A lone glutamate near the end of a helix, with serines, a glutamine and a tyrosine close by: what should an antibody place against it? The target is the STAS/SEC14 domain-containing protein from Adhaeribacter, and the binder is an antibody Fv, with heavy chain H: and light chain L:. Residues are numbered sequentially along each chain.

Target sequence: MILPETPDFFQIAYDTQTQIAELHWDRYTGSETFRDNYRMLAQFMKSHHLNCALINVRERGEVPYSDQAWLCQEVFPELITQTRKTVKLAYVINEIHFYALQSESPSGQMETYGDLLKMRFFLDEAAARQWLKAI

Starting design, H: then L: VH: EVQLVESGGGLVQPGGSLRLSCAASGLTSGISIERWVRQAPGKGLEWVSLIEPNGETHYADSVKGRFIISRHNSKNILYLQMNSLRAEDTAVYFCARYDILEPKRVWGQGTAVTVSA VL: DIQLTQSPSFLSASVGDRVTITCRASQGIDNYLAWYQQKPGRAPKLLIYAASYLESGVPSRFSGSGSGTVFTLTISSLQPEDFATYYCQQKYNFPLTFGQGTKLEIK

In silico complex, binder last:
Amino acid sequence: MILPETPDFFQIAYDTQTQIAELHWDRYTGSETFRDNYRMLAQFMKSHHLNCALINVRERGEVPYSDQAWLCQEVFPELITQTRKTVKLAYVINEIHFYALQSESPSGQMETYGDLLKMRFFLDEAAARQWLKAI
Amino acid sequence: EVQLVESGGGLVQPGGSLRLSCAASGLTSGISIERWVRQAPGKGLEWVSLIEPNGETHYADSVKGRFIISRHNSKNILYLQMNSLRAEDTAVYFCARYDILEPKRVWGQGTAVTVSA
Amino acid sequence: DIQLTQSPSFLSASVGDRVTITCRASQGIDNYLAWYQQKPGRAPKLLIYAASYLESGVPSRFSGSGSGTVFTLTISSLQPEDFATYYCQQKYNFPLTFGQGTKLEIK
């Protein structure tokens, strides 16, 4: 049996050497798919005992506020409760998003939920992986 | 979409206190950078304070030690506690919000604070 | 603190004119510079962020350029709705200071 593939716009991978879940997401295709994708990421991380994810959304496009609110309310707390370690999420984003975010906070402090979940934004995957591997 | 409404402005004597509120209506991502900017009558814009998603706060030197920025995450309300008010604090105070997961910038319409004897 | 000085402080121009406003920083701020438009009695409106990126919904006649210490806002062909006060703001380091403003008036 072959699992359904979404090779053009959604992939989850895992490197046993780095212990990082890697999500690549090239298109927003609606609210239900968005939420299923994050549920899939959360379950994948639970199954493999991962606390670090690289989430590449450079090409995904805009997401409605209701889906982002759902993510913060439902997925992030689940990620926090399924591990004893700090959850680290590295988002790889496009230049427009990155410079918009940069223009709002020069400190770059992106820690959320206290010490339980840390989130940071990057222009490239190499920098993201480096941050995820640190400490 | 998201709208911001400031309240709590008014007339107060020097040395008094006021608390400004900025309520967000509509759905929000829950992770935001929020700030206060003020404008004295006939003058330019002045940055006052900012609070980051992790709760870290920053202040202009002119208000540090007297003003306290805070927020109630579950109610989506941003506050500015203004203590030991001075005549030079007279201004319209604007709140602004930036949601970091979906980059949207929103400003309130402002609330007026007048500090005079 | 990083000081921003705008020039000119006042500008008188006609509909259809091309105008340029300059913002100078007291130290290097890379591209951490925003431009705002403000009309009387209204909140500021962001036009340009990161020196040259146009905010969504802002007309393409607005453009920004510069890096380091000198930045410009250009309006290629003035429209009646562009008569306002314009501010730069640096976002490089706290406190996040504004320039003193440039009032653009109809001639």

Everything said here about structure or binding is computed; none of it has been measured.

The glutamate is target Glu104. In the starting model, H:Arg35, H:Arg105 and L:Lys91 all form salt bridges with it. Around it lie a greasy patch that includes target Leu101 and Phe121, a polar loop with Ser105 and Ser107, and the ring of target Tyr99. The starting design is the first running best.

## H:L27R and H:I100K

**Problem.** H:Leu27 sits in CDR-H1 and H:Ile100 in CDR-H3. What happens if both become positively charged, through mutations H:L27R and H:I100K?

**Solution.** This design is a poorer predicted binder, so the running best stays. Position 27 rests on target Ser66 before and after. H:Ile100 lies against target Leu101 and Phe121; the lysine keeps Leu101 and the backbone hydrogen bond to His97, but leaves Phe121 for Gly108, Met110 and a salt bridge with Glu111. Elsewhere, L:Lys91 loses its salt bridge with target Glu104. Perhaps a greasy side chain suits the patch better than a charged one, though the two mutations are not separated.

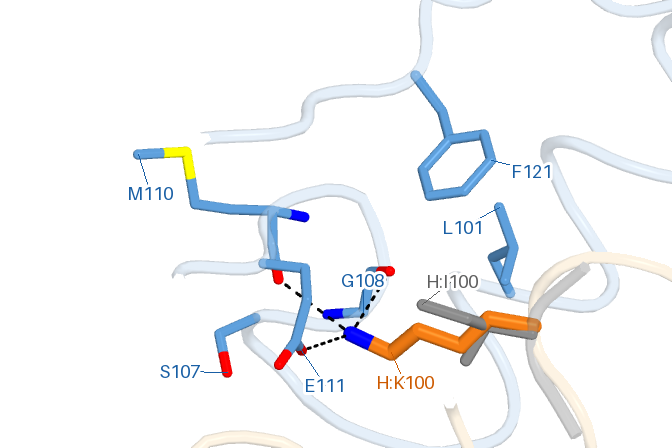
H:I100K beside target Leu101, Ser107, Gly108, Met110, Glu111 and Phe121, with the old side chain in gray, the new one in orange and the target's residues in blue. These views use one predicted model apiece and draw its polar contacts as dashes; a bond that most other predictions lack is treated as absent in the text.

## L:Y32G and L:K91Y

**Problem.** L:Tyr32 is in CDR-L1 and L:Lys91 in CDR-L3. How much depends on them, if the mutations are L:Y32G and L:K91Y?

**Solution.** The pair is predicted to be neutral, and the running best stays. L:Tyr32 hydrogen-bonds to target Gln102, and glycine makes no lasting contact. L:Lys91 pairs with target Glu104 and hydrogen-bonds to the backbone of Ser103; tyrosine only rests on Gln102 and Ser103. The lysine's charge may be dispensable because H:Arg35 and H:Arg105 still face the glutamate.

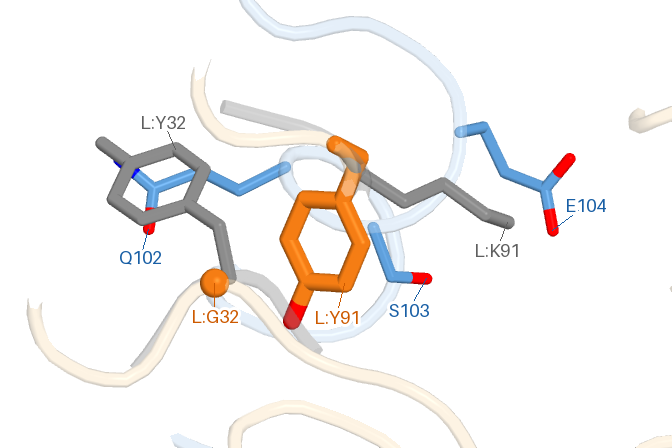
L:K91Y and L:Y32G beside target Gln102, Ser103 and Glu104.

## H:L27F and H:E52T

**Problem.** Now take H:L27F in CDR-H1 with H:E52T in CDR-H2. Can an aromatic ring and a small polar side chain do the work of leucine and glutamate?

**Solution.** Computed binding goes down, and the running best stays. The phenylalanine rests on target Ser66, just as leucine does. H:Glu52, however, hydrogen-bonds to target Ser105 and Ser107, and the threonine holds neither. Threonine is probably too short to replace it, which makes this loss the likelier cause, but not a proven one.

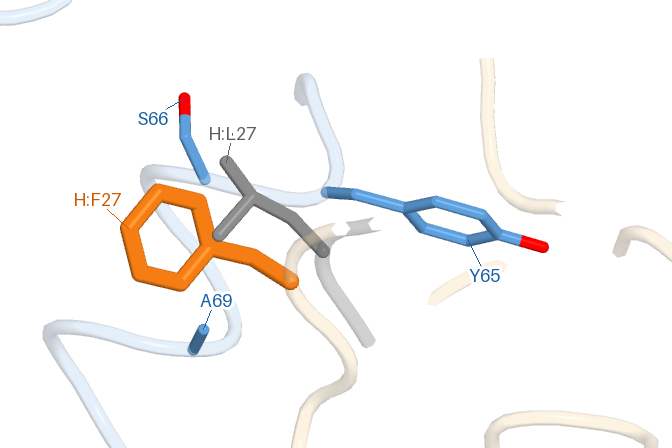
H:L27F beside target Tyr65, Ser66 and Ala69.

## L:N31Q and L:Y92K

**Problem.** L:Asn31 lies in CDR-L1 and L:Tyr92 in CDR-L3. Does it matter if they change by L:N31Q and L:Y92K?

**Solution.** Hardly: this design is predicted to bind about as well as the running best, which stays. L:Asn31 only grazes target Tyr99 and Gln102, and glutamine grazes Tyr99 alone. Position 92 brushes target Pro106 with either side chain. L:Ala50 loses its contact with Tyr99, at no visible cost. Residues with so little contact probably have little to lose.

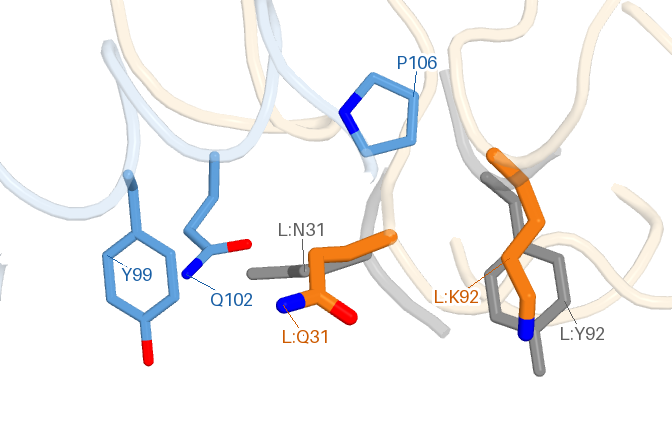
L:N31Q and L:Y92K beside target Tyr99, Gln102 and Pro106.

## H:E56L and L:Y53L

**Problem.** Two CDR-2 residues turn greasy here, through H:E56L and L:Y53L. Is that an improvement?

**Solution.** No, the design is a poorer predicted binder, and the running best stays. Position 56 has no steady target contact in either form. L:Tyr53 hydrogen-bonds to target Glu95 and rests on Tyr99; leucine keeps only Tyr99. Leucine has no polar group to offer Glu95, which may account for the drop.

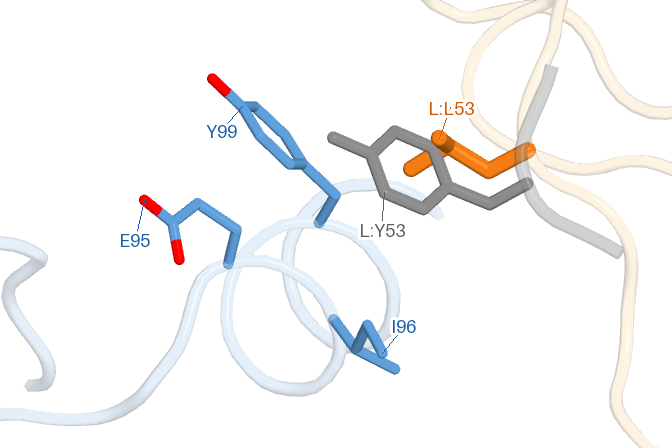
L:Y53L beside target Glu95, Ile96 and Tyr99.

## H:R35K and L:Y49R

**Problem.** H:Arg35 is in CDR-H1, and L:Tyr49 is a framework residue. What if one positive charge is swapped for another by H:R35K, while an aromatic ring becomes a charge by L:Y49R?

**Solution.** Computed binding goes down by a large margin, and the running best stays. H:Lys35 keeps the salt bridge with target Glu104. L:Tyr49 lies against target Tyr99 and Ala100; arginine keeps Ala100 and hydrogen-bonds to the backbone of Ile96, but leaves Tyr99. H:Tyr98 and H:Arg105 also lose hydrogen bonds to the target's backbone, and L:Leu96 leaves Pro106. Losing the aromatic ring beside Tyr99 may contribute, but the blame cannot be divided.

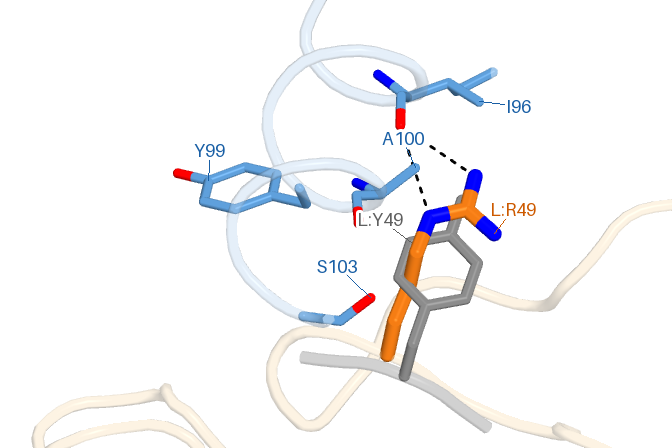
L:Y49R beside target Ile96, Tyr99, Ala100 and Ser103.

## H:L101I and L:F94P

**Problem.** H:L101I, in CDR-H3, is a change of shape more than of greasiness. L:F94P, in CDR-L3, removes a ring. Are these gentle mutations?

**Solution.** Together they are predicted to be deleterious, and the running best stays. H:Leu101 makes a backbone hydrogen bond to target Gln68 and touches Gln68, Phe76, Met119 and Phe121. Isoleucine loses that hydrogen bond and Phe121. L:Phe94 rests on target Pro106, whereas proline has no steady contact. H:Glu52 also loses its hydrogen bond to Ser105. Isoleucine's different branching may fit the patch less well.

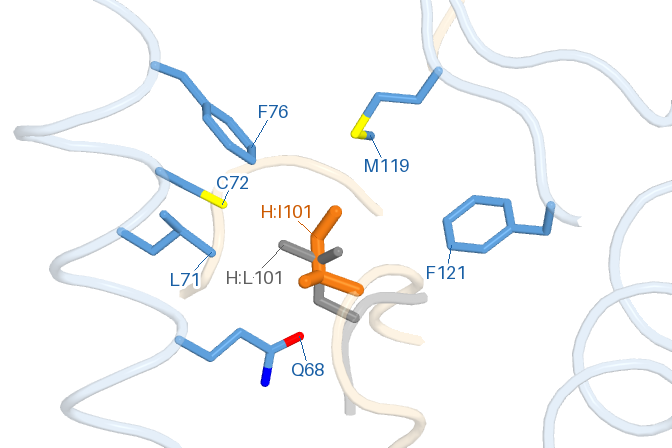
H:L101I beside target Gln68, Leu71, Cys72, Phe76, Met119 and Phe121.

## H:E52N and H:I100H

**Problem.** Positions 52 and 100 return with new side chains, H:E52N and H:I100H. Would a shorter polar residue and a polar ring serve?

**Solution.** This design is a far poorer predicted binder, and the running best stays. H:Glu52 normally holds target Ser105 and Ser107, and H:Ile100 sits on Leu101 and Phe121. For the two replacements the model gives no reliable placement, so their contacts cannot explain the result. Histidine is more polar than isoleucine, a plausible handicap on a greasy patch.

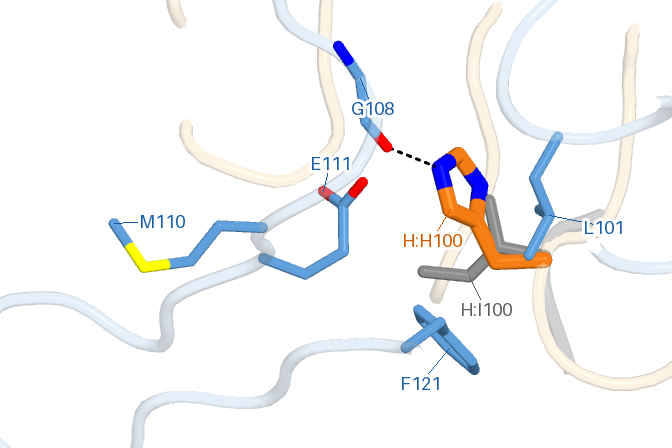
H:I100H beside target Leu101, Gly108, Met110, Glu111 and Phe121.

## H:P53G and L:F94N

**Problem.** What follows from trimming CDR-H2 with H:P53G and putting a polar residue in CDR-L3 with L:F94N?

**Solution.** Computed binding goes down, and the running best stays. Position 53 only skims target Glu111 and Thr112, before and after. L:Phe94 gives up its contact with target Pro106, and asparagine finds no steady partner. A small polar side chain probably covers a proline less well than a large ring does, although the glycine could also play a part.

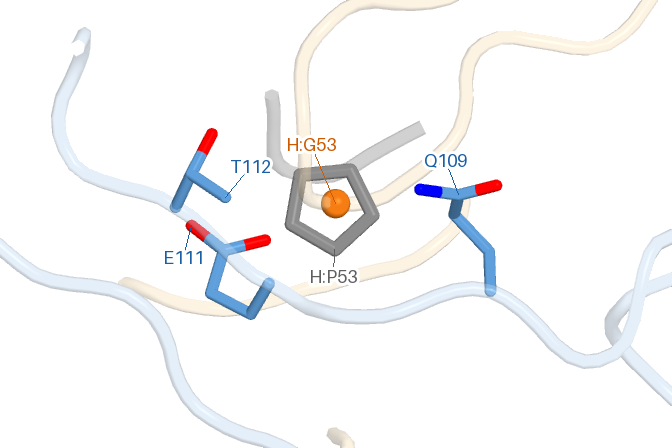
H:P53G beside target Gln109, Glu111 and Thr112.

## H:Y98W and L:Y53I

**Problem.** H:Tyr98 is in CDR-H3. Is a bigger ring better, with H:Y98W, when L:Y53I is made as well?

**Solution.** It is a poorer predicted binder, and the running best stays. H:Tyr98 touches target Ala100, Leu101 and Glu104 and hydrogen-bonds to the backbone of Leu101; tryptophan keeps only Leu101 and Glu104. L:Ile53 keeps Tyr99 but loses the hydrogen bond to Glu95. H:Asn54 gains a hydrogen bond to Glu111, which does not rescue the design. Lost polar contacts at both sites are a reasonable suspicion.

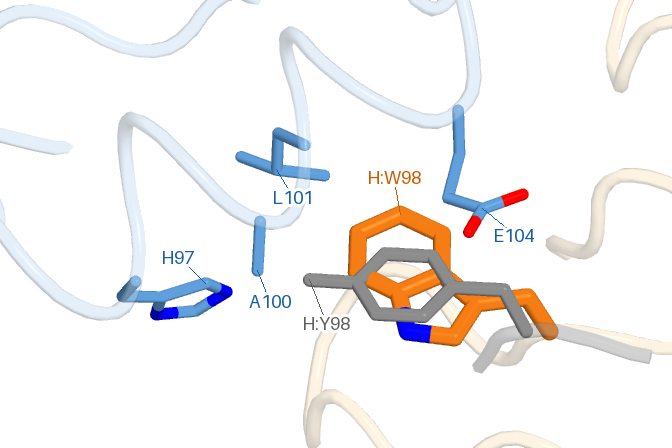
H:Y98W beside target His97, Ala100, Leu101 and Glu104.

## L:Y32R and L:K91H

**Problem.** L:Tyr32 and L:Lys91 change again, now by L:Y32R and L:K91H. Does this pair behave differently from glycine and tyrosine?

**Solution.** Yes, this design is a better predicted binder and becomes the running best, carrying both mutations forward. The contacts do not say why. L:Arg32 still rests on target Gln102 but without the hydrogen bond, and L:His91 touches Ser103 without the salt bridge to Glu104. L:Tyr49 gains a hydrogen bond to the backbone of Ile96, but the neutral glycine and tyrosine design gains that too.

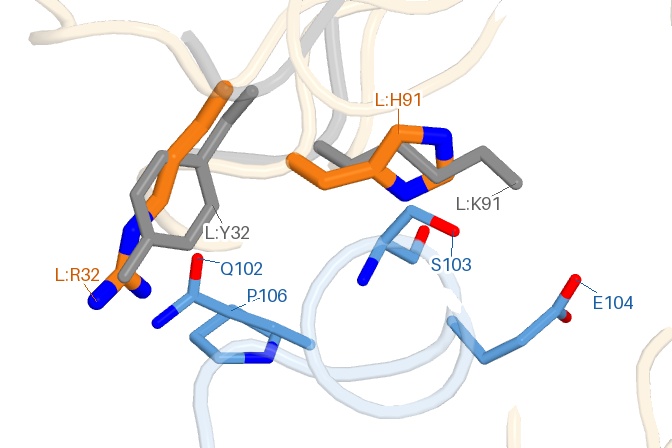
L:K91H and L:Y32R beside target Gln102, Ser103, Glu104 and Pro106.

## H:P53A and H:Y98A

**Problem.** On the new running best, two heavy-chain side chains shrink to alanine, H:P53A in CDR-H2 and H:Y98A in CDR-H3. Can an interface afford that?

**Solution.** The pair is predicted to be beneficial, and both alanines enter the running best. H:Pro53 loses its contact with target Met110, and H:Ala98 touches only Glu104, where tyrosine also reached Ala100 and Leu101. In exchange, H:Arg35 hydrogen-bonds to the backbone of Glu104, and H:Glu102 gains hydrogen bonds to Tyr65 and Gln68. Yet H:Asp99 and H:Leu101 lose hydrogen bonds of their own, so the contacts give no clear explanation.

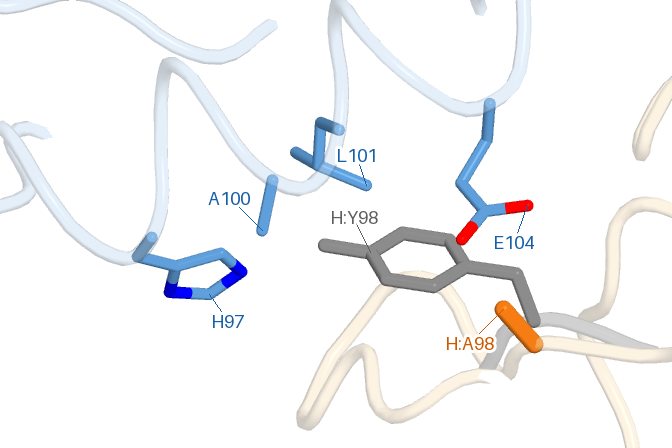
H:Y98A beside target His97, Ala100, Leu101 and Glu104.

## H:L50I and L:R32S

**Problem.** What do H:L50I, in CDR-H2, and L:R32S, in CDR-L1, do to this running best?

**Solution.** They leave computed binding about level, and the running best stays, with L:Arg32 in place. Position 50 skims target Glu104 and Ser105 in both forms. L:Ser32 only grazes Gln102, where arginine rests on it. H:Arg105 trades a hydrogen bond to the backbone of Ser103 for one to that of Ala100. Small losses and gains may simply offset each other.

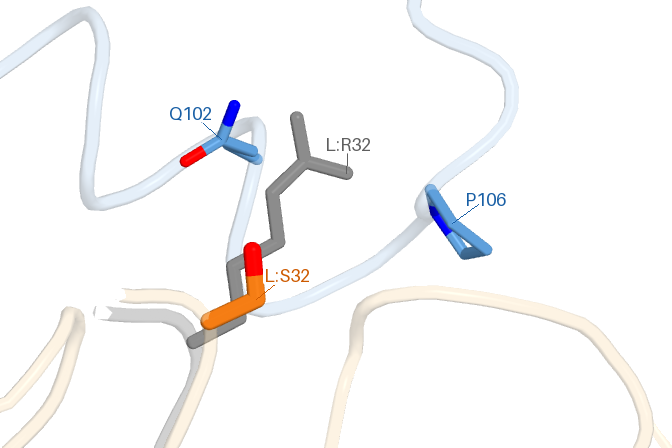
L:R32S beside target Gln102 and Pro106.

## H:A98Y and H:P103N

**Problem.** Suppose tyrosine returns to CDR-H3 by H:A98Y, alongside H:P103N in the same loop. Does this undo the alanine design's advantage?

**Solution.** No, computed binding goes up, and both mutations join the running best. H:Tyr98 again touches target Ala100 and Leu101 as well as Glu104. H:Asn103 keeps His97 but leaves Ala100 and Leu101. H:Leu101 regains its backbone hydrogen bond to Gln68, and H:Lys104 gains a salt bridge with Glu62. The larger tyrosine surface may help, but the share due to H:P103N is unknown.

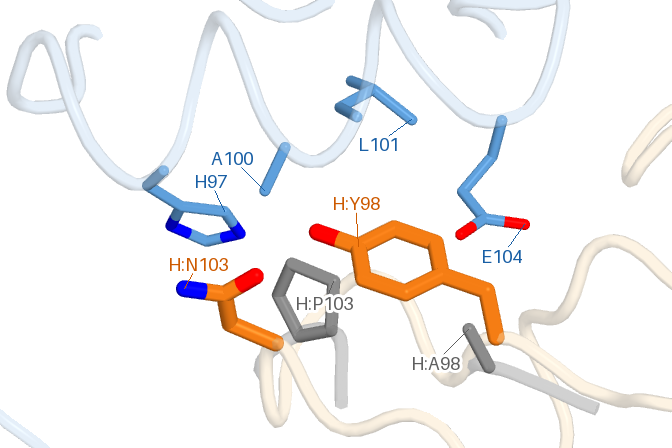
H:A98Y and H:P103N beside target His97, Ala100, Leu101 and Glu104.

## What this target wants

That last design is the overall best, and it is a far better predicted binder than the starting one. It differs by H:P53A, H:P103N, L:Y32R and L:K91H.

Final design, H: then L: VH: EVQLVESGGGLVQPGGSLRLSCAASGLTSGISIERWVRQAPGKGLEWVSLIEANGETHYADSVKGRFIISRHNSKNILYLQMNSLRAEDTAVYFCARYDILENKRVWGQGTAVTVSA VL: DIQLTQSPSFLSASVGDRVTITCRASQGIDNRLAWYQQKPGRAPKLLIYAASYLESGVPSRFSGSGSGTVFTLTISSLQPEDFATYYCQQHYNFPLTFGQGTKLEIK

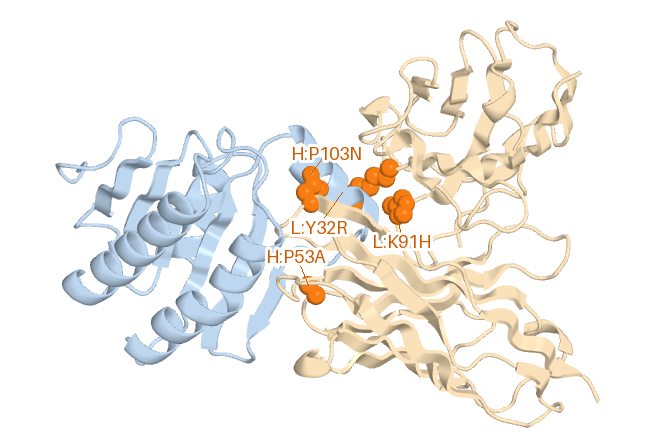
The whole final complex, with the target in pale blue, the binder in pale orange and the side chains that differ from the start as orange spheres.

The predictions favor positive charge facing target Glu104, supplied in the final model by H:Arg35 and H:Arg105. A third charge at L:91 appears unnecessary: tyrosine is neutral there and histidine belongs to a better pair. Position L:32 is also tolerant, although arginine is the one kept.

On the greasy patch, the predictions favor H:Ile100 and H:Leu101. Lysine or histidine at 100, and isoleucine at 101, all appear in poorer designs. H:Glu52 suits the serine loop; both shorter replacements accompany losses. On the light chain, L:Tyr53 serves Glu95 and Tyr99, L:Tyr49 lies beside Tyr99, and L:Phe94 covers Pro106. Replacing any of them coincides with poorer predicted binding, though always with a second mutation present.

H:Tyr98 needs more caution. Tryptophan appears in a poorer design, while alanine and then restored tyrosine each appear in a better one. Since tyrosine ends where it began, the net gain over those two steps belongs to H:P53A and H:P103N together, not to either alone.

So the predictions favor keeping the arginines, the greasy CDR-H3 tip, H:Glu52 and the light-chain rings, and exploring the tolerant edge. They advise against putting charge or polarity on the greasy patch, and against trading L:Tyr53 for a purely greasy side chain.